Refining a minibinder against a bacterial DUF427 domain

The site on this bacterial DUF427 domain-containing protein poses a mixed chemical problem. Broad tryptophan rings call for nonpolar cover, while nearby acidic and basic side chains and an exposed strand edge need polar partners. A binder has to shield the first kind of surface without stranding the second.

Target sequence: MKAVRYGKVIADSDQTIIMEGNHYFPPVAVNRDFLEQSDFTTICCWKGEAHYYNIVVHSERNENAPWYCREPLEKTTNIRNYVAFWRGVKVE

Starting 87-residue minibinder: GSPKVYHIPAKGYSAFIYLGVEEPKYSPYAHNFIKKIKSEEDVKEISKIIRELLKKGKSPKEIEKKLRKLFKEGKIVKIVIEPKNAQ

The predicted pose of the binder on its target:
Amino acid sequence: MKAVRYGKVIADSDQTIIMEGNHYFPPVAVNRDFLEQSDFTTICCWKGEAHYYNIVVHSERNENAPWYCREPLEKTTNIRNYVAFWRGVKVE
Amino acid sequence: GSPKVYHIPAKGYSAFIYLGVEEPKYSPYAHNFIKKIKSEEDVKEISKIIRELLKKGKSPKEIEKKLRKLFKEGKIVKIVIEPKNAQ
Repeated sequence: MKAVRYGKVIADSDQTIIMEGNHYFPPVAVNRDFLEQSDFTTICCWKGEAHYYNIVVHSERNENAPWYCREPLEKTTNIRNYVAFWRGVKVE
Repeated sequence: GSPKVYHIPAKGYSAFIYLGVEEPKYSPYAHNFIKKIKSEEDVKEISKIIRELLKKGKSPKEIEKKLRKLFKEGKIVKIVIEPKNAQ
């Protein structure tokens, strides 16, 4: 699986975990050169608190498109720090 | 209570519940629901309903109608249901 935005591969792995139709990429598979930390957070009632990145490629910004859970709740500990994508990121 | 944003990830959509937090101003997918939030347990119930209806392929409008039937009154809670490929 590859997560692509602005013509760049943001993440690439054949070891993704699928939950609710979203591919969660292992932390080591994510290219951090294209990411900056966001201060946006959300709460999923069954996964716990999610933290977000912004995708930044040259002058292009895709705010809060990647998310990950630092301390996932008991039923979803397998995705700890795994990164999922939405908001225009192609996952193929 | 503290302002919070809740995320309901689903196949093809991400839904967000904005409680006491300003919603995105420019989303064409933003929806307004009238719902009194009494507790975080109410948010958990709403989240489960949204998740299940999205799994069944219901539209945001159908989800709004269902939620209005289930919850009689309350302050406005902003719910955004956005397709994953929105730009």

All structures and binding outcomes described here came from computation, and none was measured.

In the starting model, the binder's first strand lay along the target's strand edge, with Val5 and His7 making backbone hydrogen bonds to target Ile43. Binder Ile8 and Arg51 met target Trp46, while binder Ser14, Phe16, Glu82 and Lys84 gathered around target Trp86. A script chose the mutations, all in the binder. Each variant was built on and compared with the current lead, the best design up to that point.

The first variant combined Ile8→Phe, Phe16→Asp, Arg51→Glu and Gln87→Phe, and was predicted to be harmful. No reliable binding arrangement emerged, so only the old contacts could guide interpretation. In the first helix, Arg51 had formed a salt bridge with target Glu20, and a glutamate would put acid against acid. In the second strand, Phe16 had covered target Thr42 and Trp86, a role poorly suited to aspartate. Either could have mattered, as could the added bulk at position 8.

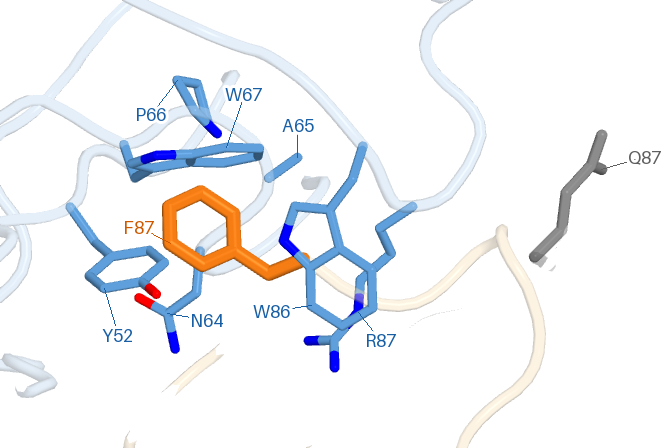
Gln87→Phe is overlaid on the earlier design's pose with target Trp67, Trp86 and Arg87, showing the old side chain in gray, the new one in orange and target residues in blue. Each close-up shows one of several predicted models, with close polar atoms joined by dashes; the text goes by what most predictions agree on, which may be fewer bonds.

Next came Ile8→Leu, Ala10→Leu, Lys11→Arg and Ala86→Phe, a set also predicted to be harmful. The complex could not be modelled with confidence. Ile8 had rested on target Trp46, and the backbone of loop residue Lys11 had bonded to target Glu20. Both alanines had only grazed the target. Larger or differently branched side chains may have crowded these edges, though no single mutation could be blamed.

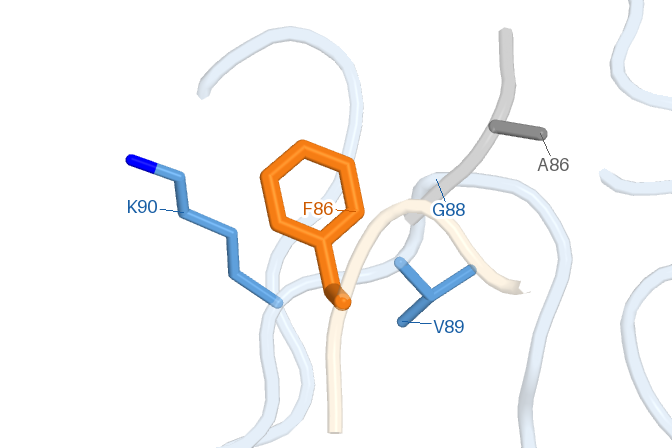
Ala86→Phe is overlaid on the earlier design's pose with target Gly88, Val89 and Lys90.

Pairing Lys44→Trp with Glu82→Asp gave a harmful prediction, again without a dependable pose. Lys44, in the first helix, had lain against target Cys45, where a rigid indole might not fit. Glu82, in the fourth strand, had touched target Trp86 and formed a salt bridge with target Arg87. Aspartate keeps that charge but has less reach and less carbon surface to offer a ring.

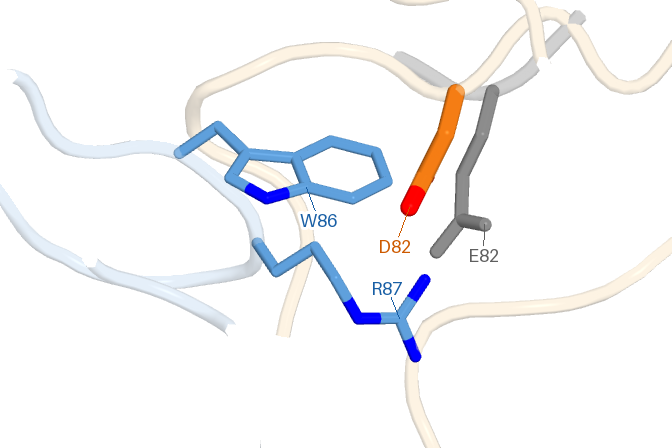
Glu82→Asp is shown with target Trp86 and Arg87.

Ala10→Val with Lys11→Asn was predicted to be very helpful. At the end of the first strand, alanine had scarcely reached target Glu20 and Asn22, whereas valine packed against Glu20. Asn11 kept the backbone hydrogen bond to that glutamate and gave up the lysine's contact with target Gly21. Elsewhere, the backbone of binder Pro9 gained a hydrogen bond to target Asn22, and binder Lys55 gained packing and a salt bridge with target Glu20. The pair seemed to seat this region more closely against the target's loop, and both mutations entered the current lead.

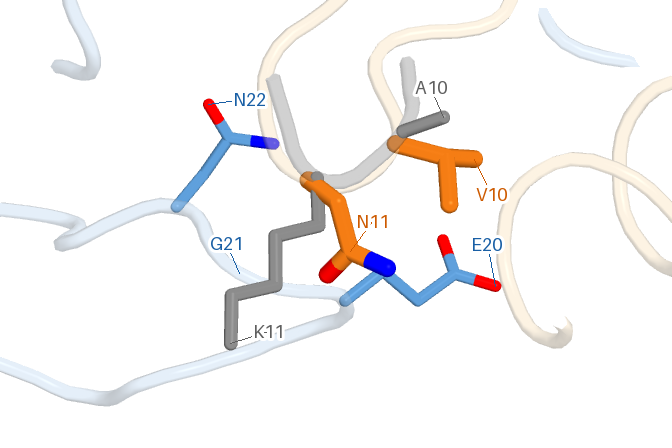
Ala10→Val and Lys11→Asn are shown with target Glu20, Gly21 and Asn22.

The combination of Lys4→Arg, Lys44→Arg, Lys55→Glu and Ile76→Lys was predicted to be helpful. Arg44 turned what had become a glancing contact with target Cys45 into packing and a hydrogen bond to its backbone, a good use of arginine's reach and donor groups. Binder Ser47 and Lys48 also came to rest on target Trp46. Arg4 lay on target Ile43 as the lysine had, and position 76 stayed clear of the interface. Glu55, however, replaced the salt bridge to target Glu20 with neighbouring like charges, and binder Lys84 lost its bond to the backbone of target Gly21. The gains along the helix presumably outweighed these losses, and all four mutations were carried forward.

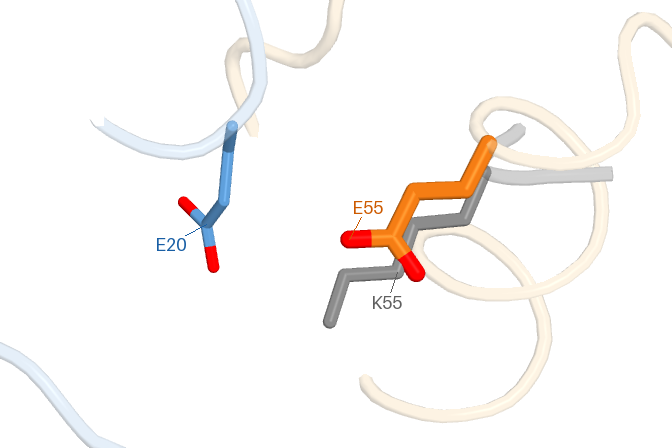
Lys55→Glu is shown with target Glu20.

A variant carrying His7→Phe, Arg51→Val, Glu82→Arg and Lys84→Arg was predicted to be very harmful, and its placement on the target was uncertain. Phenylalanine could not reproduce the hydrogen bond from His7 to target Tyr52, nor valine the salt bridge from Arg51 to target Glu20. The new arginines also put bulky positive groups near target Arg87, where loop residue Lys84 had made backbone bonds.

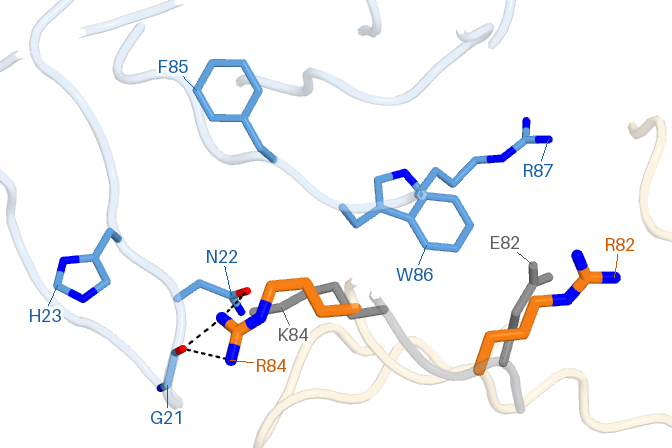
Glu82→Arg and Lys84→Arg are shown with target Asn22, Trp86 and Arg87.

Ser47→Leu and Arg51→Leu together were likewise predicted to be very harmful. No trustworthy pose was found. Both helix residues had touched target Trp46, so leucines might have looked attractive. But serine may have fitted because it was small, and arginine had served two neighbours at once, lying against the ring while pairing its charge with target Glu20. Leucine could offer only the packing.

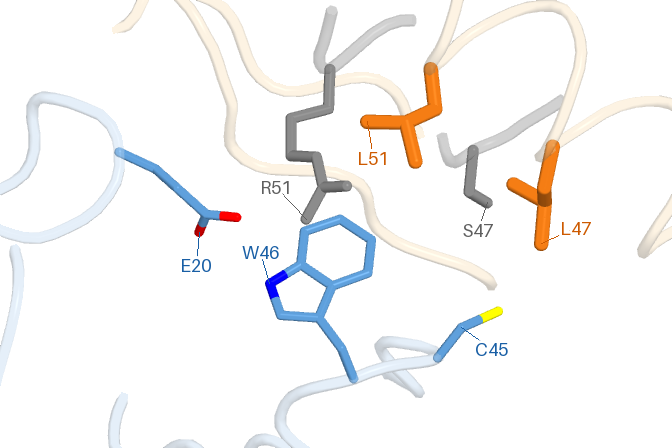
Ser47→Leu and Arg51→Leu are shown with target Glu20, Cys45 and Trp46.

For Ile8→Thr with Lys48→Pro, the predicted effect was very harmful. Both original residues had packed on target Trp46, neither replacement held a steady contact, and binder Ser47 lost the ring too. Threonine offers less nonpolar surface than isoleucine, and proline tends to distort a helix. New hydrogen bonds from binder Lys84 and Ala86 to the backbone of target Gly21 and Gly88, respectively, apparently could not compensate for uncovering the tryptophan.

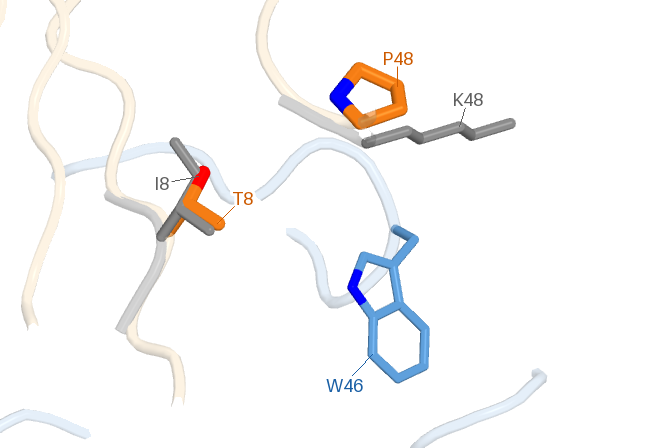
Ile8→Thr and Lys48→Pro are shown with target Trp46.

Asn11→Gln, Ser14→Arg, Lys48→Trp and Arg51→Ala made up another set predicted to be very harmful. The model no longer settled on a convincing complex. Alanine removed the charge that had paired with target Glu20, while much larger side chains arrived at position 48, beside target Trp46, and position 14, beside target Trp86. Lost attraction and crowding were both plausible causes.

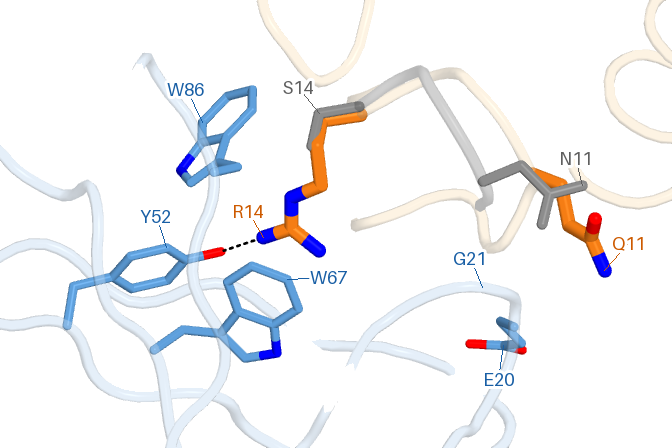
Asn11→Gln and Ser14→Arg are shown with target Glu20, Gly21, Trp67 and Trp86.

The variant with Val5→Trp, Lys48→Met, Lys84→Asn and Gln87→Tyr was predicted to be very harmful. Its contacts did little to explain why. Trp5 still lay on target Phe40 and Thr42 and bonded to Ile43, Met48 still met target Trp46, and Asn84 kept the lysine's partners. Tyr87 traded packing on target Arg87 for a faint touch of target Arg5, while binder Tyr29 newly reached target Trp86. Keeping the same partners did not guarantee an equally good predicted fit.

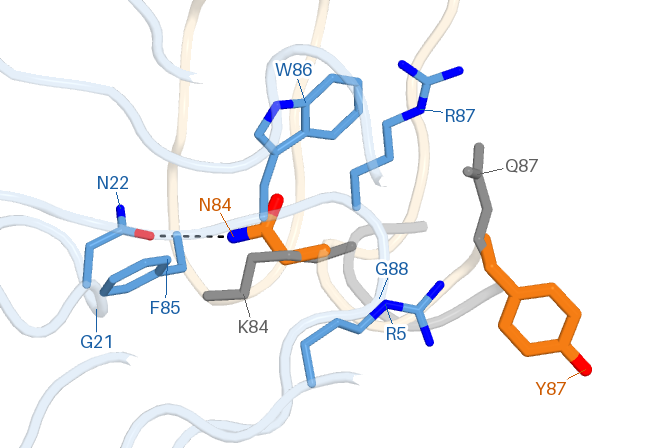
Lys84→Asn and Gln87→Tyr are shown with target Arg5, Asn22, Trp86 and Arg87.

Two first-strand mutations, Val5→Leu and Pro9→Leu, were jointly predicted to be very harmful. Leu5 preserved the valine's contacts, and Leu9 kept those with target Asn22 and Trp67 while adding Trp86. Binder His7, however, moved its packing from target Trp67 to Trp86, and binder Ser47 and Lys48 both left target Trp46. Binder Asn85 gained bonds to the backbone of target Arg87 and Gly88. The binder seemed to have shifted toward one tryptophan at the expense of another.

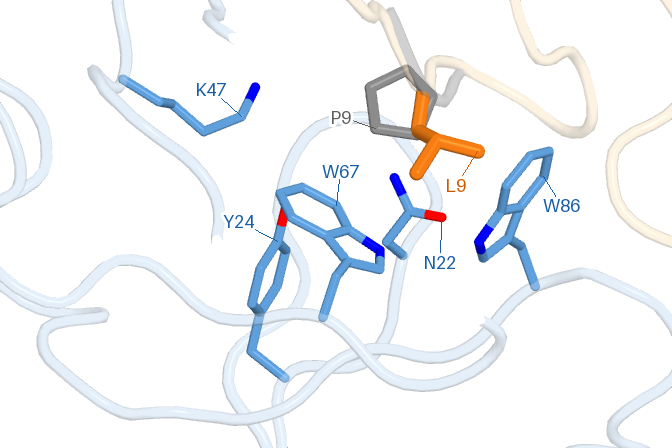
Pro9→Leu is shown with target Asn22, Tyr24, Trp67 and Trp86.

Introducing Phe16→Tyr, Arg51→Asp, Asn85→Phe and Gln87→Asp was predicted to be very harmful, leaving no credible pose. The most obvious chemical concern was aspartate replacing the positive partner of target Glu20. The other mutations added a hydroxyl to a ring that had met target Trp86 and altered the tail beside target Arg87 and Gly88, and their effects could not be separated.

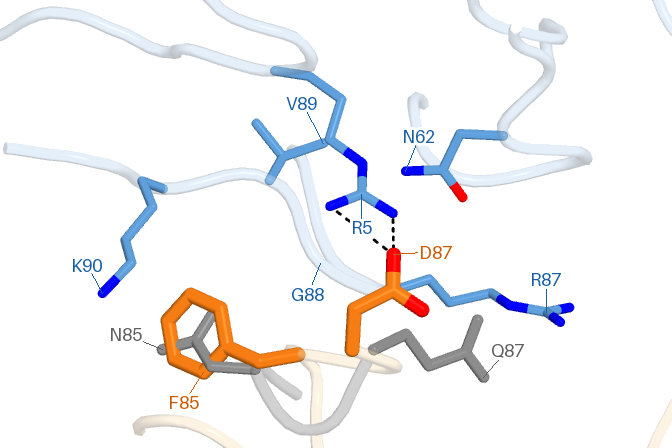
Asn85→Phe and Gln87→Asp are shown with target Arg5, Arg87, Gly88 and Val89.

With Tyr6→Val, Ser14→Ile, Arg44→Ala and Lys48→Asp, the prediction was again very harmful. Val6 still reached target Ile43 but no longer Cys45, and Ala44 lost the backbone bond and most of the contact with that cysteine. Asp48 only skimmed target Trp46, which binder Ser47 also left. Ile14 stayed on target Trp86, and binder Lys84 and Gln87 gained hydrogen bonds to target Gly21 and Arg5, respectively. The shorter side chains probably left the target's Cys45–Trp46 loop too exposed.

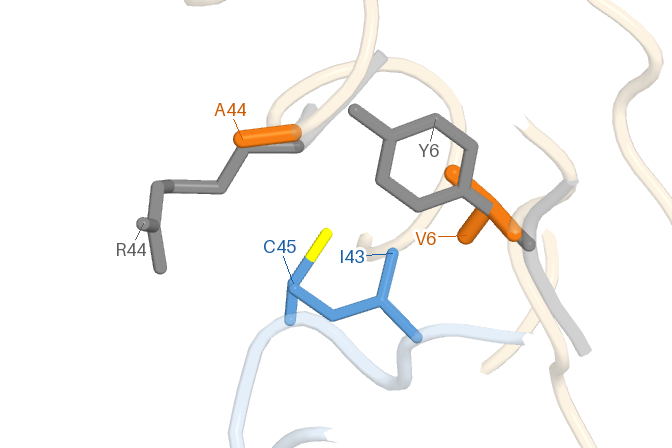
Tyr6→Val and Arg44→Ala are shown with target Ile43 and Cys45.

Asn11→Met, Ser14→Leu, Glu55→Pro and Lys84→Leu were predicted to be very harmful as a group, and the binding mode was unresolved. Proline removed the like charge near target Glu20 but risked disrupting the helix. Leucine at position 84 had no polar side-chain group to offer target Asn22, and the changes at 11 and 14 may have disturbed the fit against target Glu20 and Trp86.

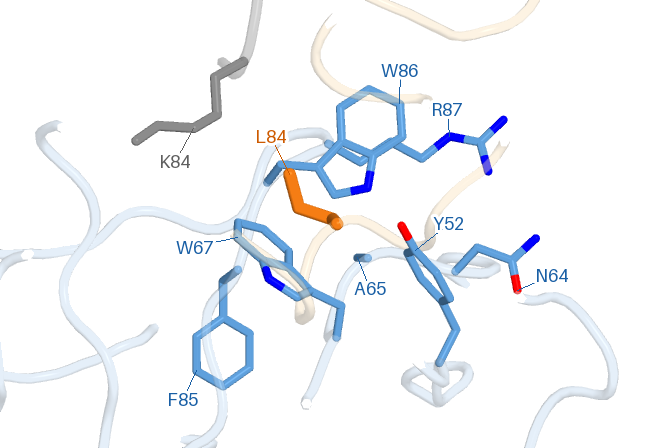
Lys84→Leu is overlaid on the earlier design's pose with target Phe85, Trp86 and Arg87.

The set Ile8→Leu, Lys48→Arg, Arg51→Leu and Gln87→Tyr was predicted to be very harmful. It too lacked a reliable pose. Positions 8, 48 and 51 had all packed on target Trp46, so even modest changes of shape could have added up. The new arginine at 48 apparently did not make up for losing the one that had paired with target Glu20.

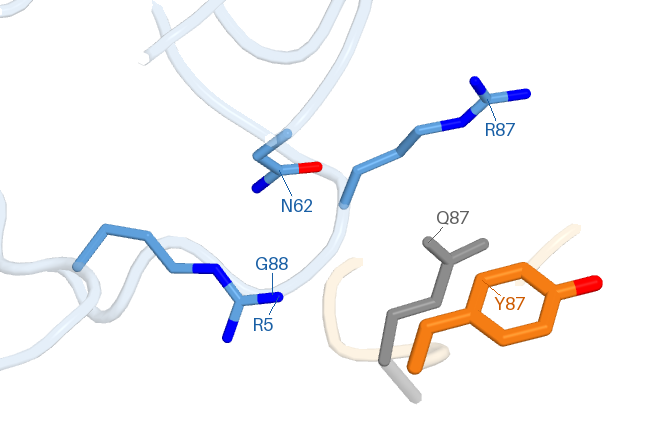
Gln87→Tyr is shown with target Arg5, Asn62, Arg87 and Gly88.

Arg44→Lys with Gln87→Asn was predicted to be harmful. Lys44 still packed on target Cys45 but lost the backbone hydrogen bond, and binder Lys48 slipped off target Trp46. The shorter Asn87 only brushed target Arg5 and Arg87, where glutamine had packed on the latter. The result suggested that arginine offered more at position 44 than charge alone, although the tail mutation may have contributed.

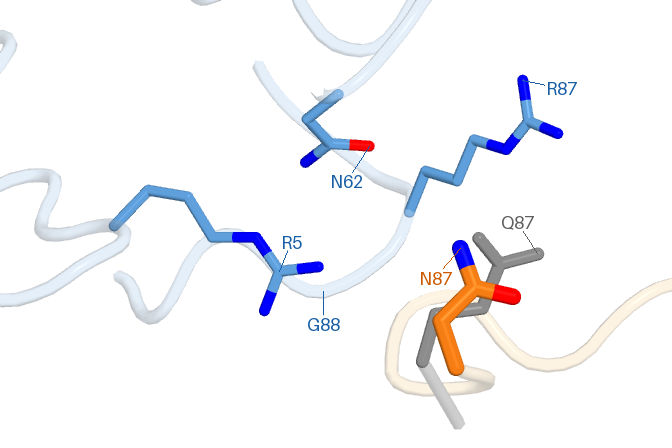
Gln87→Asn is shown with target Arg5, Asn62, Arg87 and Gly88.

Glu82→Leu together with Asn85→Glu was predicted to be helpful. In the current lead, Glu82 had been touching target Trp86 without its original salt bridge to target Arg87. Leucine kept the ring contact with a wholly nonpolar side chain, plausibly avoiding the cost of shielding an unpaired charge from water. Glu85, like the asparagine before it, hardly touched target Gly88. Neither mutation was tested alone, and both joined the current lead.

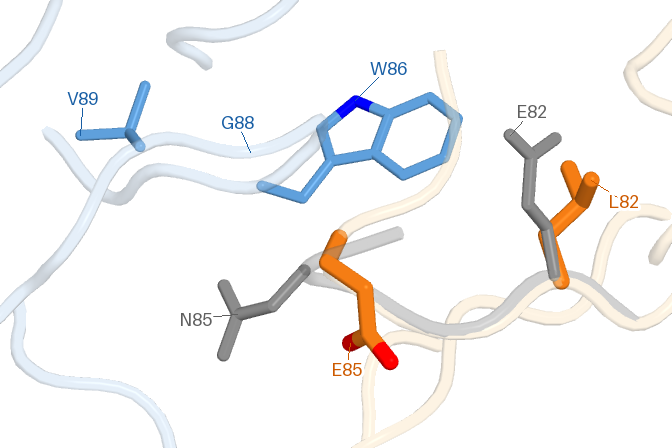
Glu82→Leu and Asn85→Glu are shown with target Trp86, Gly88 and Val89.

The pair Tyr6→Ala and Glu85→Asp was predicted to be very harmful. Tyrosine had spanned target Ile43 and Cys45, whereas alanine only grazed target Thr42 and Ile43. Binder Pro3 replaced Arg4 against that isoleucine, and binder Arg44 lost its bond to target Cys45. Position 85 remained marginal, so the missing ring was the likelier cause, consistent with the earlier variant containing Val6.

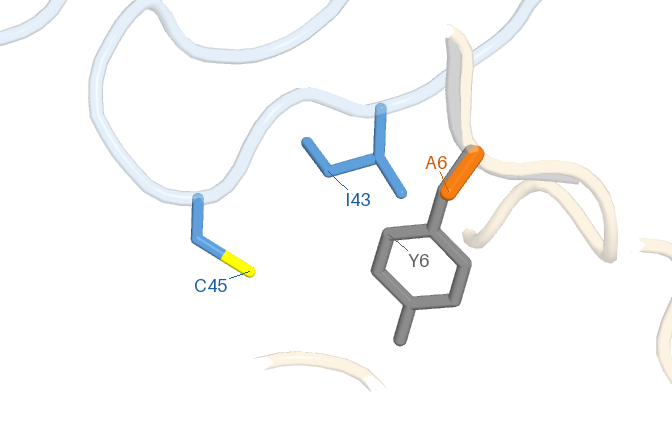
Tyr6→Ala is shown with target Ile43 and Cys45.

Arg4→Met with Ser14→Phe was predicted to be very harmful. Met4 kept the contact with target Ile43, and Phe14 reached beyond target Trp86 to Tyr52 and Trp67. Binder His7, however, lost those same Tyr52 and Trp67 contacts, instead bonding to target Thr42 and packing on Ile43 and Cys44. Binder Ser47 also left target Trp46. The large ring appeared to have displaced a well-placed histidine.

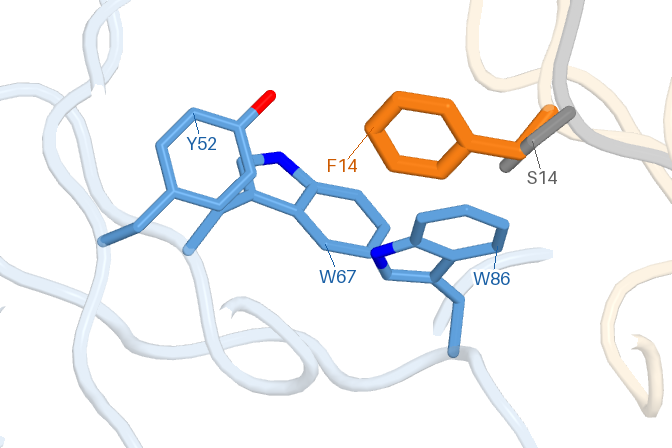
Ser14→Phe is shown with target Tyr52, Trp67 and Trp86.

The best design overall carried Lys4→Arg, Ala10→Val, Lys11→Asn, Lys44→Arg, Lys55→Glu, Ile76→Lys, Glu82→Leu and Asn85→Glu. It was predicted to bind far better than the starting design, with a confidently modelled interface.

Final sequence: GSPRVYHIPVNGYSAFIYLGVEEPKYSPYAHNFIKKIKSEEDVREISKIIRELLEKGKSPKEIEKKLRKLFKEGKKVKIVILPKEAQ

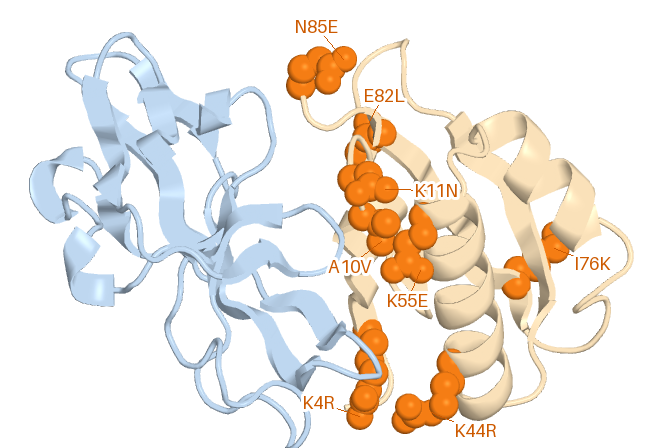
The whole final complex is shown with the target in pale blue, the binder in pale orange and the side chains that differ from the start as orange spheres.

Taken together, the predictions favored a binder strand paired with the target's edge at Ile43, with compact Val5, a broad ring at Tyr6, and His7 packing on target Trp67 while bonding to Tyr52. They favored binder Pro9, Val10 and Asn11 along the target's Glu20–Asn22 loop. Target Cys45 and Trp46 were best covered by binder Tyr6, Ile8, small Ser47 and arginines at 44 and 51, which added a backbone bond to Cys45 and a salt bridge to Glu20. Around target Trp86, the preferred arrangement was a small residue at binder position 14, nonpolar Phe16 and Leu82, and Lys84 linking target Asn22 to the Arg87–Gly88 backbone.

The predictions argued against replacing binder Arg51, shrinking Tyr6, enlarging Ser14, putting proline in the helix, or gaining contacts elsewhere while uncovering target Trp46. Because mutations always came in groups, these preferences remained inferences, and a retained residue such as Glu55, still facing a like charge, was not necessarily favored in its own right.